Engineer: The target is 7,8-dihydroneopterin aldolase from Bacteroidota.

Target sequence: MPHTLTIELRNVRFRAFHGLYPEERQKGNDFVVNMWARYPAPALPVREISDTVDYSALFNIINTIMQEPVDLLETLVQTIGEEAVRQFPQLVEVMVSVEKLNPPIDNFEGSASVSFHAVY

Starting minibinder sequence: MSRRGRGGGMTLEEELEDLIKQISRILAVMARLTAKMGPEDREEFIEMQMKRIRRMIERYLEKVREQ

Predicted starting complex, target first:
């Protein structure tokens, strides 16, 4: 493994309509997205933004995908991760998690989360 | 900007075009990044990208065999 830099977006919040149940599609849920991505570090310290992976670009990927309702959290994390690597081929490793807060499960208080981890 | 209008996924020709495009992007990145790496990191990064490209090609060829 070469030396790497890790860029991370933490606790990115969304109100969105992902889910299998009609209630979820109509009323929505709160979601928290976490993502980190690793890319090779230059031999000298980075001084130029063009030598980085731009975290606002990663946010735009997440935001675009989170705006289109899908049934499964697995779809979200895999789609986000695959699109990030497609746009930033220098990425050697990614982790994406999506947490659905207070899903409509009888007698359940908490959250459900799925993570996608890939090495390239 | 992906393909639309195909139920259940892309055609093999569309898959090949996407594969070629993605490999080209990987090669461009390799050229840009290896210019700024130390020798050991360069060798490791190139080896990783060659394995990645091999896996991408093998996945495509598996789809061809399934036809």
């Amino acid at each position: 493994m070469p030396h790497t830099l890790t860029i991370e977006l933490r606790n990115v919040r969304f109100r969105a309509f992902h889910g299998l149940y009609p209630e979820e599609r109509q009323k929505g849920n709160d979601f928290v997205v976490n993502m980190w991505a690793r890319y090779p570090a230059p031999a000298l310290p980075v001084r130029e933004i063009s030598d980085t992976v731009d975290y606002s670009a990663l946010f735009n990927i997440i935001n675009t995908i989170m705006q289109e309702p899908v049934d499964l959290l697995e779809t979200l994390v895999q789609t986000i991760g695959e699109e990030a690597v497609r746009q930033f081929p220098q990425l050697v490793e990614v982790m994406v998690s999506v947490e659905k807060l207070n899903p409509p499960i009888d007698n359940f208080e908490g959250s459900a989360s799925v993570s996608f981890h890939a090495v390239y | 900007m992906s393909r639309r209008g195909r139920g259940g996924g892309m055609t093999l020709e569309e898959e090949l075009e996407d594969l070629i495009k993605q490999i080209s992007r990987i090669l461009a990145v390799m050229a840009r990044l290896t210019a700024k790496m130390g020798p050991e990191d360069r060798e490791e990064f190139i080896e990783m990208q060659m394995k990645r490209i091999r896996r991408m090609i093998e996945r495509y060829l598996e789809k061809v065999r399934e036809q």

Analyst: All structures and binding changes here are computed predictions, with no measurement to confirm them.

Engineer: The first round changes binder Arg3 to Gln, Met48 to Leu and Met56 to Leu. Only Met48, on helix 2, has steady contacts, with target Met1, Pro2 and Val92. Would this hurt the binder's grip?

Analyst: Yes, it is predicted to weaken binding, so the starting sequence remains the working design. No reliable bound structure emerges, and the replacements' effects cannot be separated.

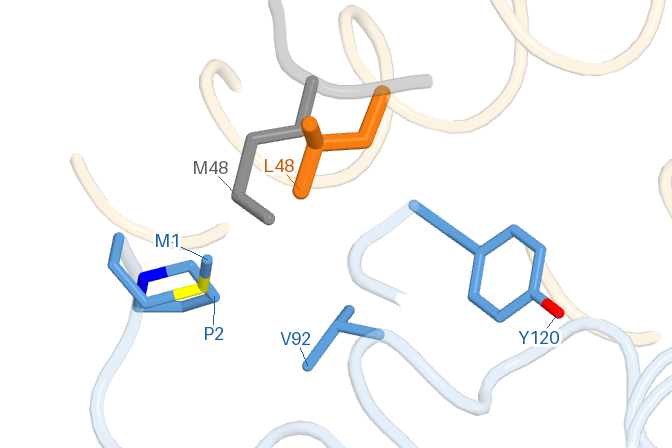
Binder Met48 to Leu, with the old side chain gray, the new one orange, and target Met1, Pro2, Val92 and Tyr120 blue. Dashes in these pictures mark polar contacts in a single prediction; some don't hold up in repeat predictions, and the text doesn't count them.

Engineer: Binder Gln49, on helix 2, only grazes target Pro89, Val92 and Tyr120. Would Gln49 to Lys strengthen the grip?

Analyst: Yes, predicted binding strengthens greatly, and Lys49 enters the working design. It hydrogen-bonds to the backbone of target Pro89 and Leu91 and rests against Gln90. Its long reach and charged amine probably suit those carbonyl oxygens. Neighboring contacts shift too: binder Phe45 gains target Gln90, binder Met48 trades target Pro2 for Tyr120, and binder Arg52 trades its bond to target Pro89 for contact with Val85.

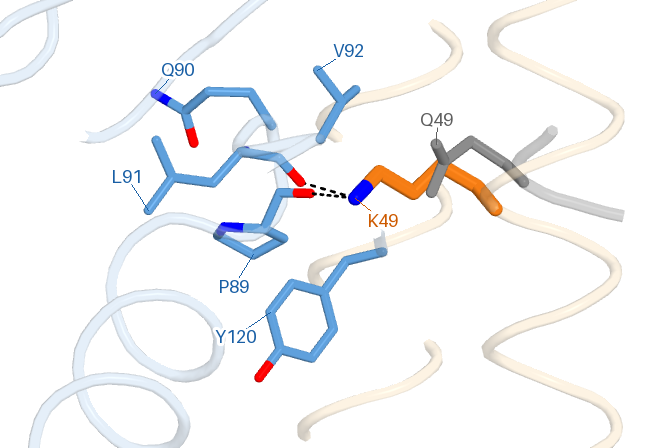
Binder Gln49 to Lys beside target Pro89, Gln90, Leu91, Val92 and Tyr120.

Engineer: Binder Met48 now lies against target Met1, Val92 and Tyr120. Does Met48 to Leu alone make a weaker binder?

Analyst: Not weaker, just about equivalent in the prediction, so Met48 stays. Leucine keeps target Met1 and Val92 but loses Tyr120, apparently preserving enough of the hydrophobic contact.

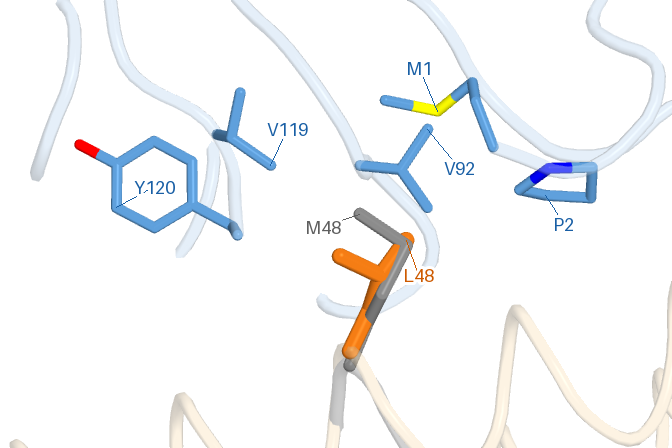
Binder Met48 to Leu near target Met1, Val92 and Tyr120.

Engineer: Next come binder Val29 to Phe, Glu44 to Tyr and Arg52 to Leu. Val29, on helix 1, touches target Pro89 and Gln90. On helix 2, Glu44 bonds to target Met1's backbone, and Arg52 meets target Val85 and Tyr120. Is this variant a stronger binder?

Analyst: No, it is modelled as far weaker, with no dependable placement on the target. Crowding by the rings or loss of the arginine could contribute.

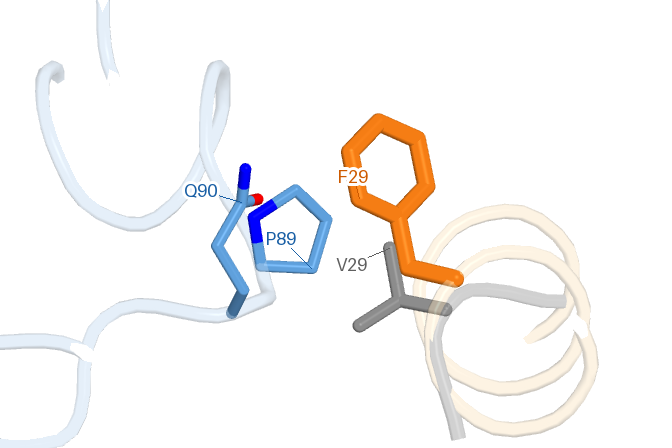
Binder Val29 to Phe beside target Pro89 and Gln90.

Engineer: On binder helix 1, Gln22 contacts target Arg86, Ile26 brushes target Pro89, and Leu33 meets target Pro40 and Gln90. Good or bad for binding: Gln22 to His, Ile26 to Ala and Leu33 to Val?

Analyst: Very bad, by prediction, and the bound arrangement is uncertain. Shrinking two hydrophobic side chains may leave gaps, though the histidine could also matter.

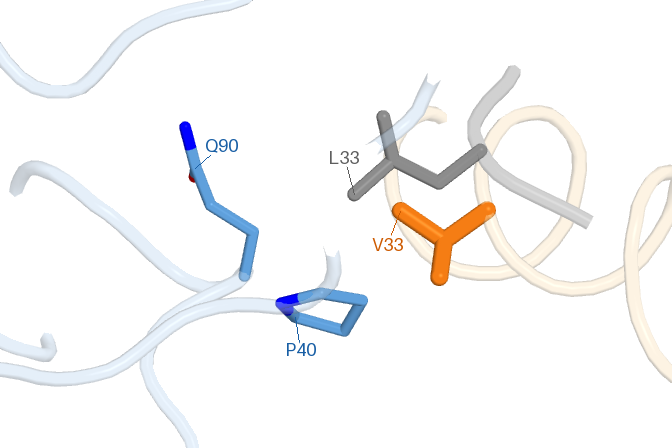
Binder Leu33 to Val beside target Pro40 and Gln90.

Engineer: Would Gln22 to Asp, Ile26 to Tyr and Met48 to Phe make the binder better? The first two positions sit by target Arg86 and Pro89, and the third against target Met1, Val92 and Tyr120.

Analyst: Probably not; computed binding looks far worse. Without a trustworthy complex to inspect, a poor fit of the larger aromatic side chains is only a possibility.

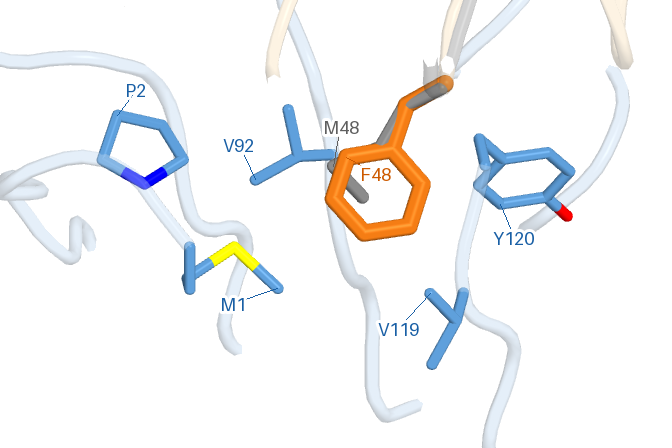
Binder Met48 to Phe near target Met1, Val92 and Tyr120.

Engineer: Binder Ile26 skims target Pro89, while binder Val29 and Leu33 together cover target Pro40, Pro89 and Gln90. Would Ile26 to Pro, Val29 to Tyr and Leu33 to Met hurt the grip?

Analyst: Yes, binding is expected to weaken sharply, and no clear docking emerges. Proline lacks the backbone hydrogen a helix uses and may distort helix 1 here, but its effect is not isolated.

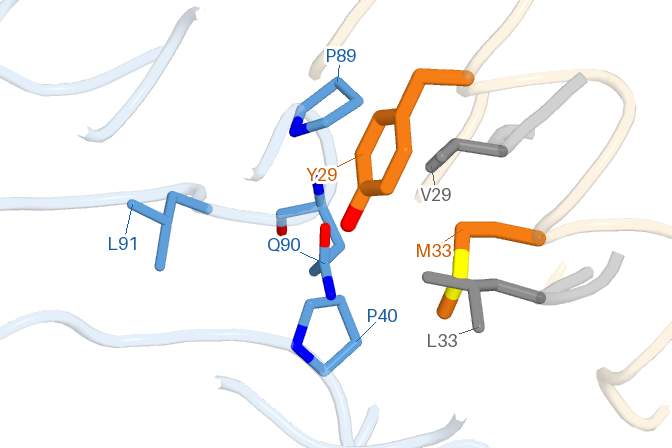
Binder Val29 to Tyr and Leu33 to Met near target Pro40, Pro89 and Gln90.

Engineer: Binder Arg52 rests against target Val85 and Tyr120. Would Arg52 to Val alone strengthen binding?

Analyst: No, it greatly weakens the predicted grip. Valine keeps target Tyr120 but loses Val85. Farther away, binder Lys36 loses its backbone bond to target Ala43 and gains contact with Pro42. A short, branched side chain probably cannot match arginine's reach or charge, and it is less suited to a helix.

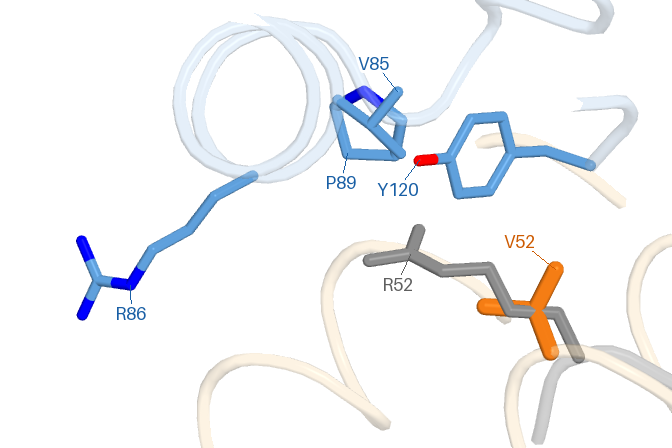
Binder Arg52 to Val near target Val85, Arg86, Pro89 and Tyr120.

Engineer: This round combines binder Arg25 to Lys, Met48 to Leu and Met50 to Phe. Arg25, on helix 1, bonds to the backbone of target Arg86 and Gln87. Met48 touches target Met1, Val92 and Tyr120, while Met50 has no steady partner. Is the binder weaker?

Analyst: Not weaker, roughly equivalent as modelled, and nothing is carried forward. Lys25 only brushes target Arg86 and Pro89, Leu48 again loses target Tyr120, and Phe50 makes no lasting contact. Binder Arg25's hydrogen bonds seem dispensable in this combination.

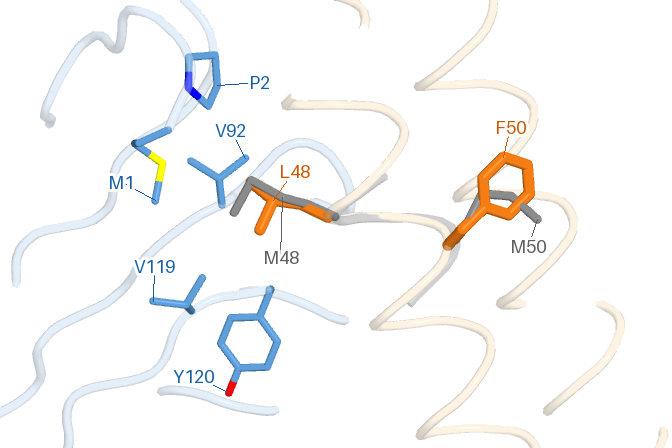
Binder Met48 to Leu and Met50 to Phe, shown with target Met1, Val92 and Tyr120.

Engineer: Binder Arg3 sits in a loop without steady target contact. Is the Arg3 to Gln variant a stronger binder?

Analyst: No, it is predicted to bind about as well, so Arg3 stays. Glutamine finds no partner either, and binder Arg52 loses target Val85. That contact alone therefore seems insufficient to explain the cost of Arg52 to Val.

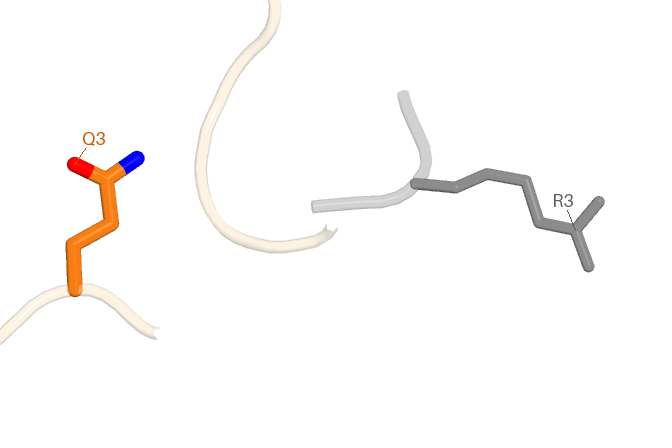
Binder Arg3 to Gln, with the old binder laid onto the new pose and no target residue close enough to draw.

Engineer: Binder Glu15, on helix 1, also lacks a steady target contact. Good or bad for binding: Glu15 to Gly?

Analyst: Neither, according to the prediction, and Glu15 stays. Glycine adds no contact, and its tendency to loosen helices appears tolerable away from the interface.

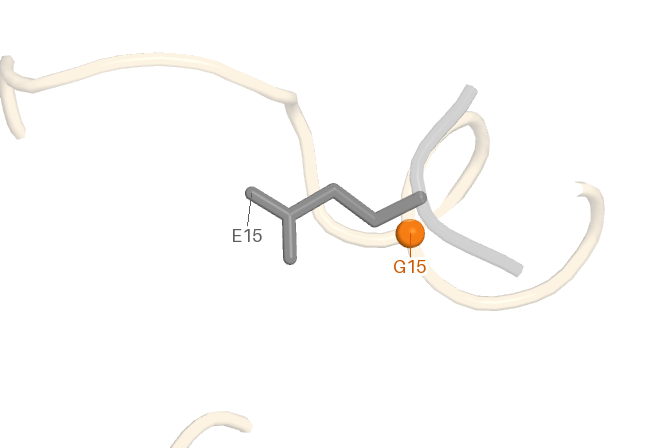
Binder Glu15 to Gly, with no target residue close enough to draw.

Engineer: Binder Gln22 touches target Arg86, binder Arg25 bonds to target Arg86 and Gln87, and binder Arg52 meets target Val85 and Tyr120. Would Gln22 to Asn, Arg25 to Gln and Arg52 to Ile make the binder better?

Analyst: Probably not; predicted binding looks far worse, with no well-defined complex. Isoleucine is short and branched like valine, so position 52 is a plausible cause, though the other side chains shorten too.

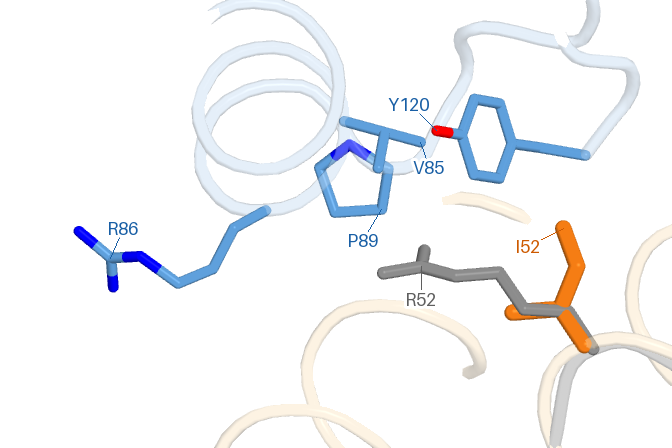
Binder Arg52 to Ile, laid onto the earlier design's pose near target Val85, Arg86, Pro89 and Tyr120.

Engineer: Would binder Arg6 to Phe, Arg25 to Lys and Ala35 to Pro hurt the grip? Arg25 bonds to the backbone of target Arg86 and Gln87. Arg6, in a loop, and Ala35, late in helix 1, have no steady target contacts.

Analyst: No, predicted binding improves, and all three join the working design. Lys25 bonds to target Arg86's backbone and leans on Pro89. Phe6 and Pro35 make no lasting contact, and binder Leu33 loses target Pro40. These contacts do not explain the gain. Lys25 also appears in an earlier neutral combination, so no single replacement earns the credit.

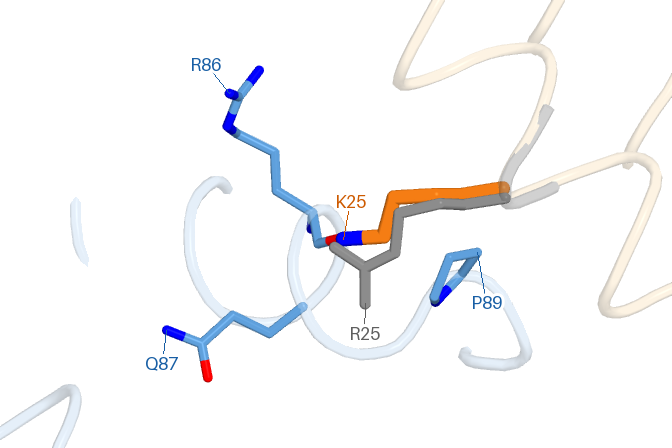
Binder Arg25 to Lys beside target Arg86, Gln87 and Pro89.

Engineer: Binder Arg32, on helix 1, grazes target Ser50 and Gln90, while binder Met48 and Arg52 together cover target Met1, Val85, Val92 and Tyr120. Would Arg32 to Met, Met48 to Gln and Arg52 to Lys strengthen the grip?

Analyst: No, the computed grip weakens greatly, and the binder cannot be placed reliably. Polar glutamine may suit that hydrophobic patch poorly. Keeping a positive charge at position 52 does not rescue this combination.

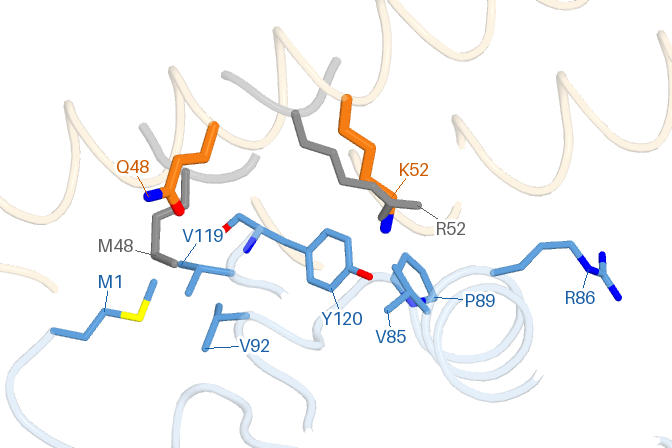
Binder Met48 to Gln and Arg52 to Lys near target Met1, Val85, Val92 and Tyr120.

Engineer: Binder Met50, on helix 2, has no steady target partner. Does Met50 to Phe alone make a weaker binder?

Analyst: Not weaker, just comparable in the prediction, so Met50 stays. The ring does not engage the target either, which probably explains the tolerance.

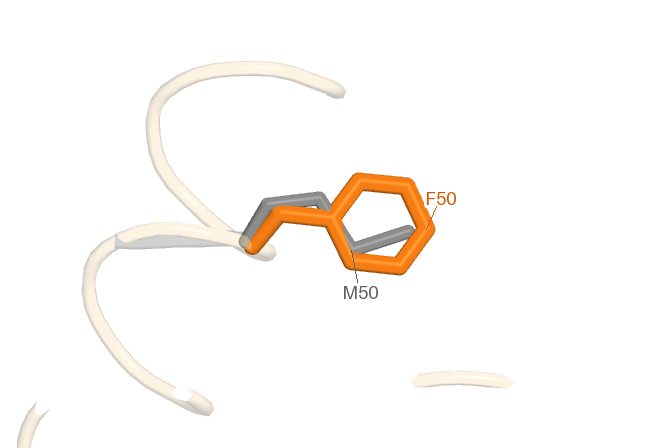
Binder Met50 to Phe, with no target residue near enough to show.

Engineer: Next are binder Asp18 to Trp, Lys25 to Gln and Met37 to Trp. On helix 1, Asp18 forms a salt bridge with target Arg86, and Lys25 contacts target Arg86 and Pro89. Met37, in the connecting loop, touches target Pro40. Is this a stronger binder?

Analyst: No, it is predicted to be much weaker. Trp18 lies against target Arg86 without the charge pairing, Gln25 loses the backbone bond, and Trp37 touches target Pro2 and Pro40. Binder Lys36 also loses its bond to target Ala43 and its salt bridge with Asp51. The added packing probably cannot repay those polar losses.

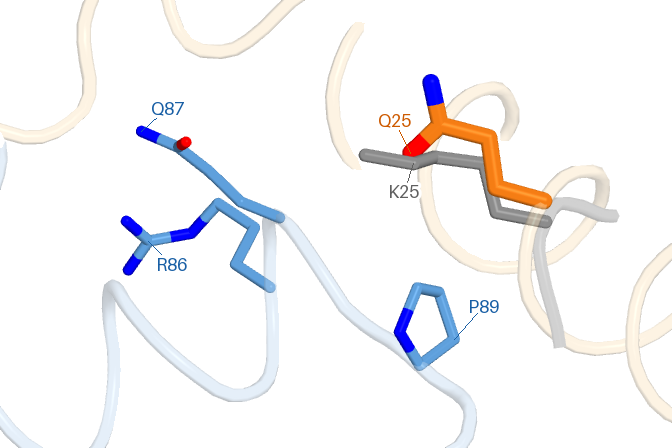
Binder Lys25 to Gln beside target Arg86, Gln87 and Pro89.

Engineer: Binder Leu33 touches target Gln90; binder Phe45 covers target Pro40, Gln90 and Val92; binder Met48 meets target Met1, Val92 and Tyr120. Good or bad for binding: Leu33 to Glu, Phe45 to Tyr and Met48 to Gln?

Analyst: Very bad, as modelled. Glu33 only skims target Gln90, Tyr45 adds target Met1, and Gln48 bonds to the backbone of target Val92 and Tyr120. Binder Asp41 loses its bond to target His3's backbone. Each replacement adds polarity, and stripping water from those groups may cost more than the new bonds return.

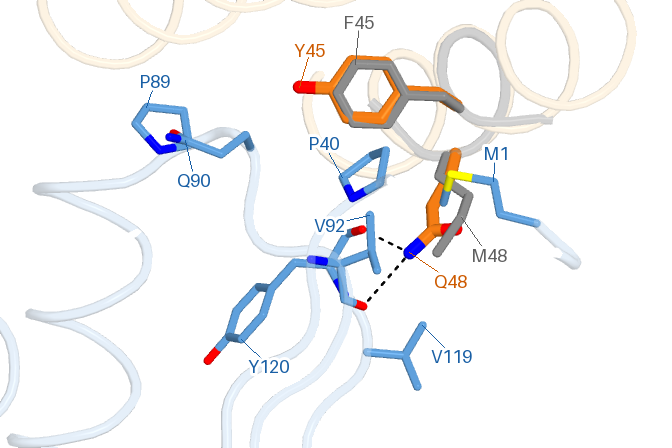
Binder Met48 to Gln and Phe45 to Tyr near target Met1, Pro40, Gln90, Val92 and Tyr120.

Engineer: Binder Arg32 makes only glancing contact with target Ser50 and Gln90. Would Arg32 to Met alone make the binder better?

Analyst: Probably not; predicted binding looks unchanged, and Arg32 stays. Methionine has no steady target contact. This suggests that the earlier loss involving it comes from binder Met48 to Gln, Arg52 to Lys, or both.

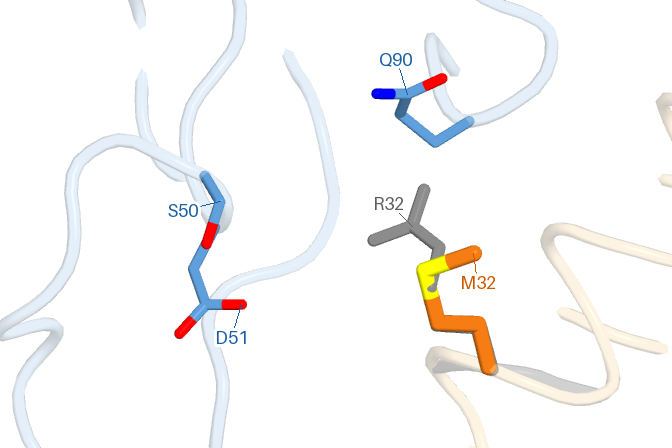
Binder Arg32 to Met near target Ser50, Asp51 and Gln90.

Engineer: Binder Lys49 now bonds to the backbone of target Pro89, Leu91 and Tyr120 and rests against Gln90. Would Lys49 to Pro hurt the grip?

Analyst: Yes, binding is expected to weaken severely, with no reliable bound structure, so Lys49 stays. Proline cannot donate those hydrogen bonds and probably disturbs helix 2 as well.

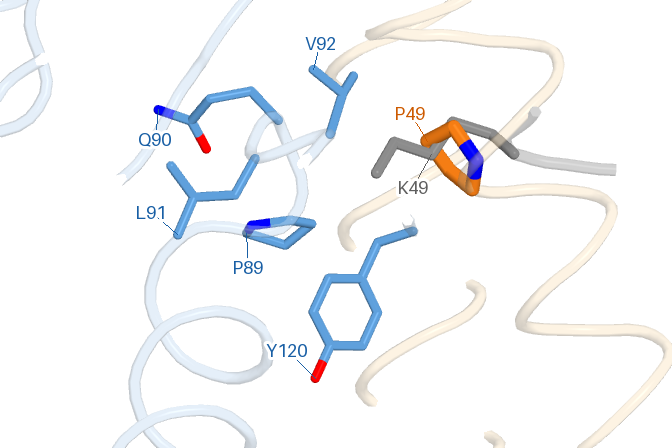
Binder Lys49 to Pro, laid onto the earlier design's pose beside target Pro89, Gln90, Leu91 and Tyr120.

Engineer: Which design is best overall?

Analyst: The working design carrying Arg6 to Phe, Arg25 to Lys, Ala35 to Pro and Gln49 to Lys. It is predicted to bind far better than the start, with a confidently modelled interface.

Final sequence: MSRRGFGGGMTLEEELEDLIKQISKILAVMARLTPKMGPEDREEFIEMKMKRIRRMIERYLEKVREQ

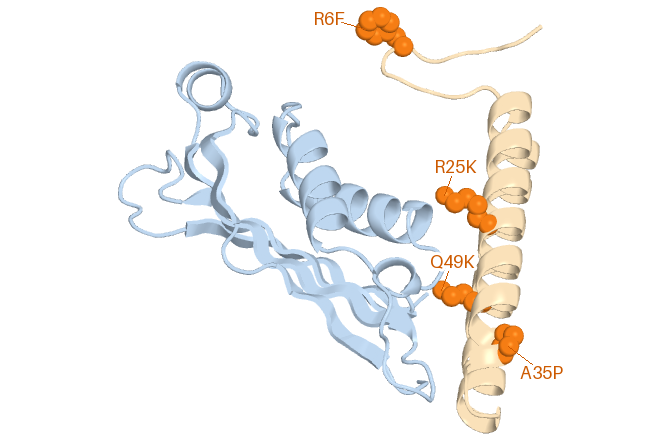
The whole final complex, with the target pale blue, the binder pale orange, and side chains that differ from the start as orange spheres.

Engineer: What does this target want from a binder?

Analyst: The predictions most clearly favor lysine at binder position 49, reaching the backbone oxygens of target Pro89, Leu91 and Tyr120, and long arginine at binder position 52, beside target Val85 and Tyr120.

Around them, they favor hydrophobic binder Val29, Leu33, Met37, Phe45 and Met48 over target Met1, Pro40, Pro89, Gln90 and Val92, with leucine tolerated at position 48. Near target Arg86, they favor acidic Asp18 and lysine or arginine at position 25 on the binder. These preferences rest mostly on combined replacements. Binder Lys36, Asp41 and Glu44 supply polar contacts to target Asp51, His3 and Met1 respectively, though none is varied alone.

The predictions argue against shortening binder Arg52, placing proline mid-helix, and adding polarity or large rings across the hydrophobic face. The single replacements at binder positions 3, 15, 32 and 50, which have little or no target contact, leave predicted binding about the same.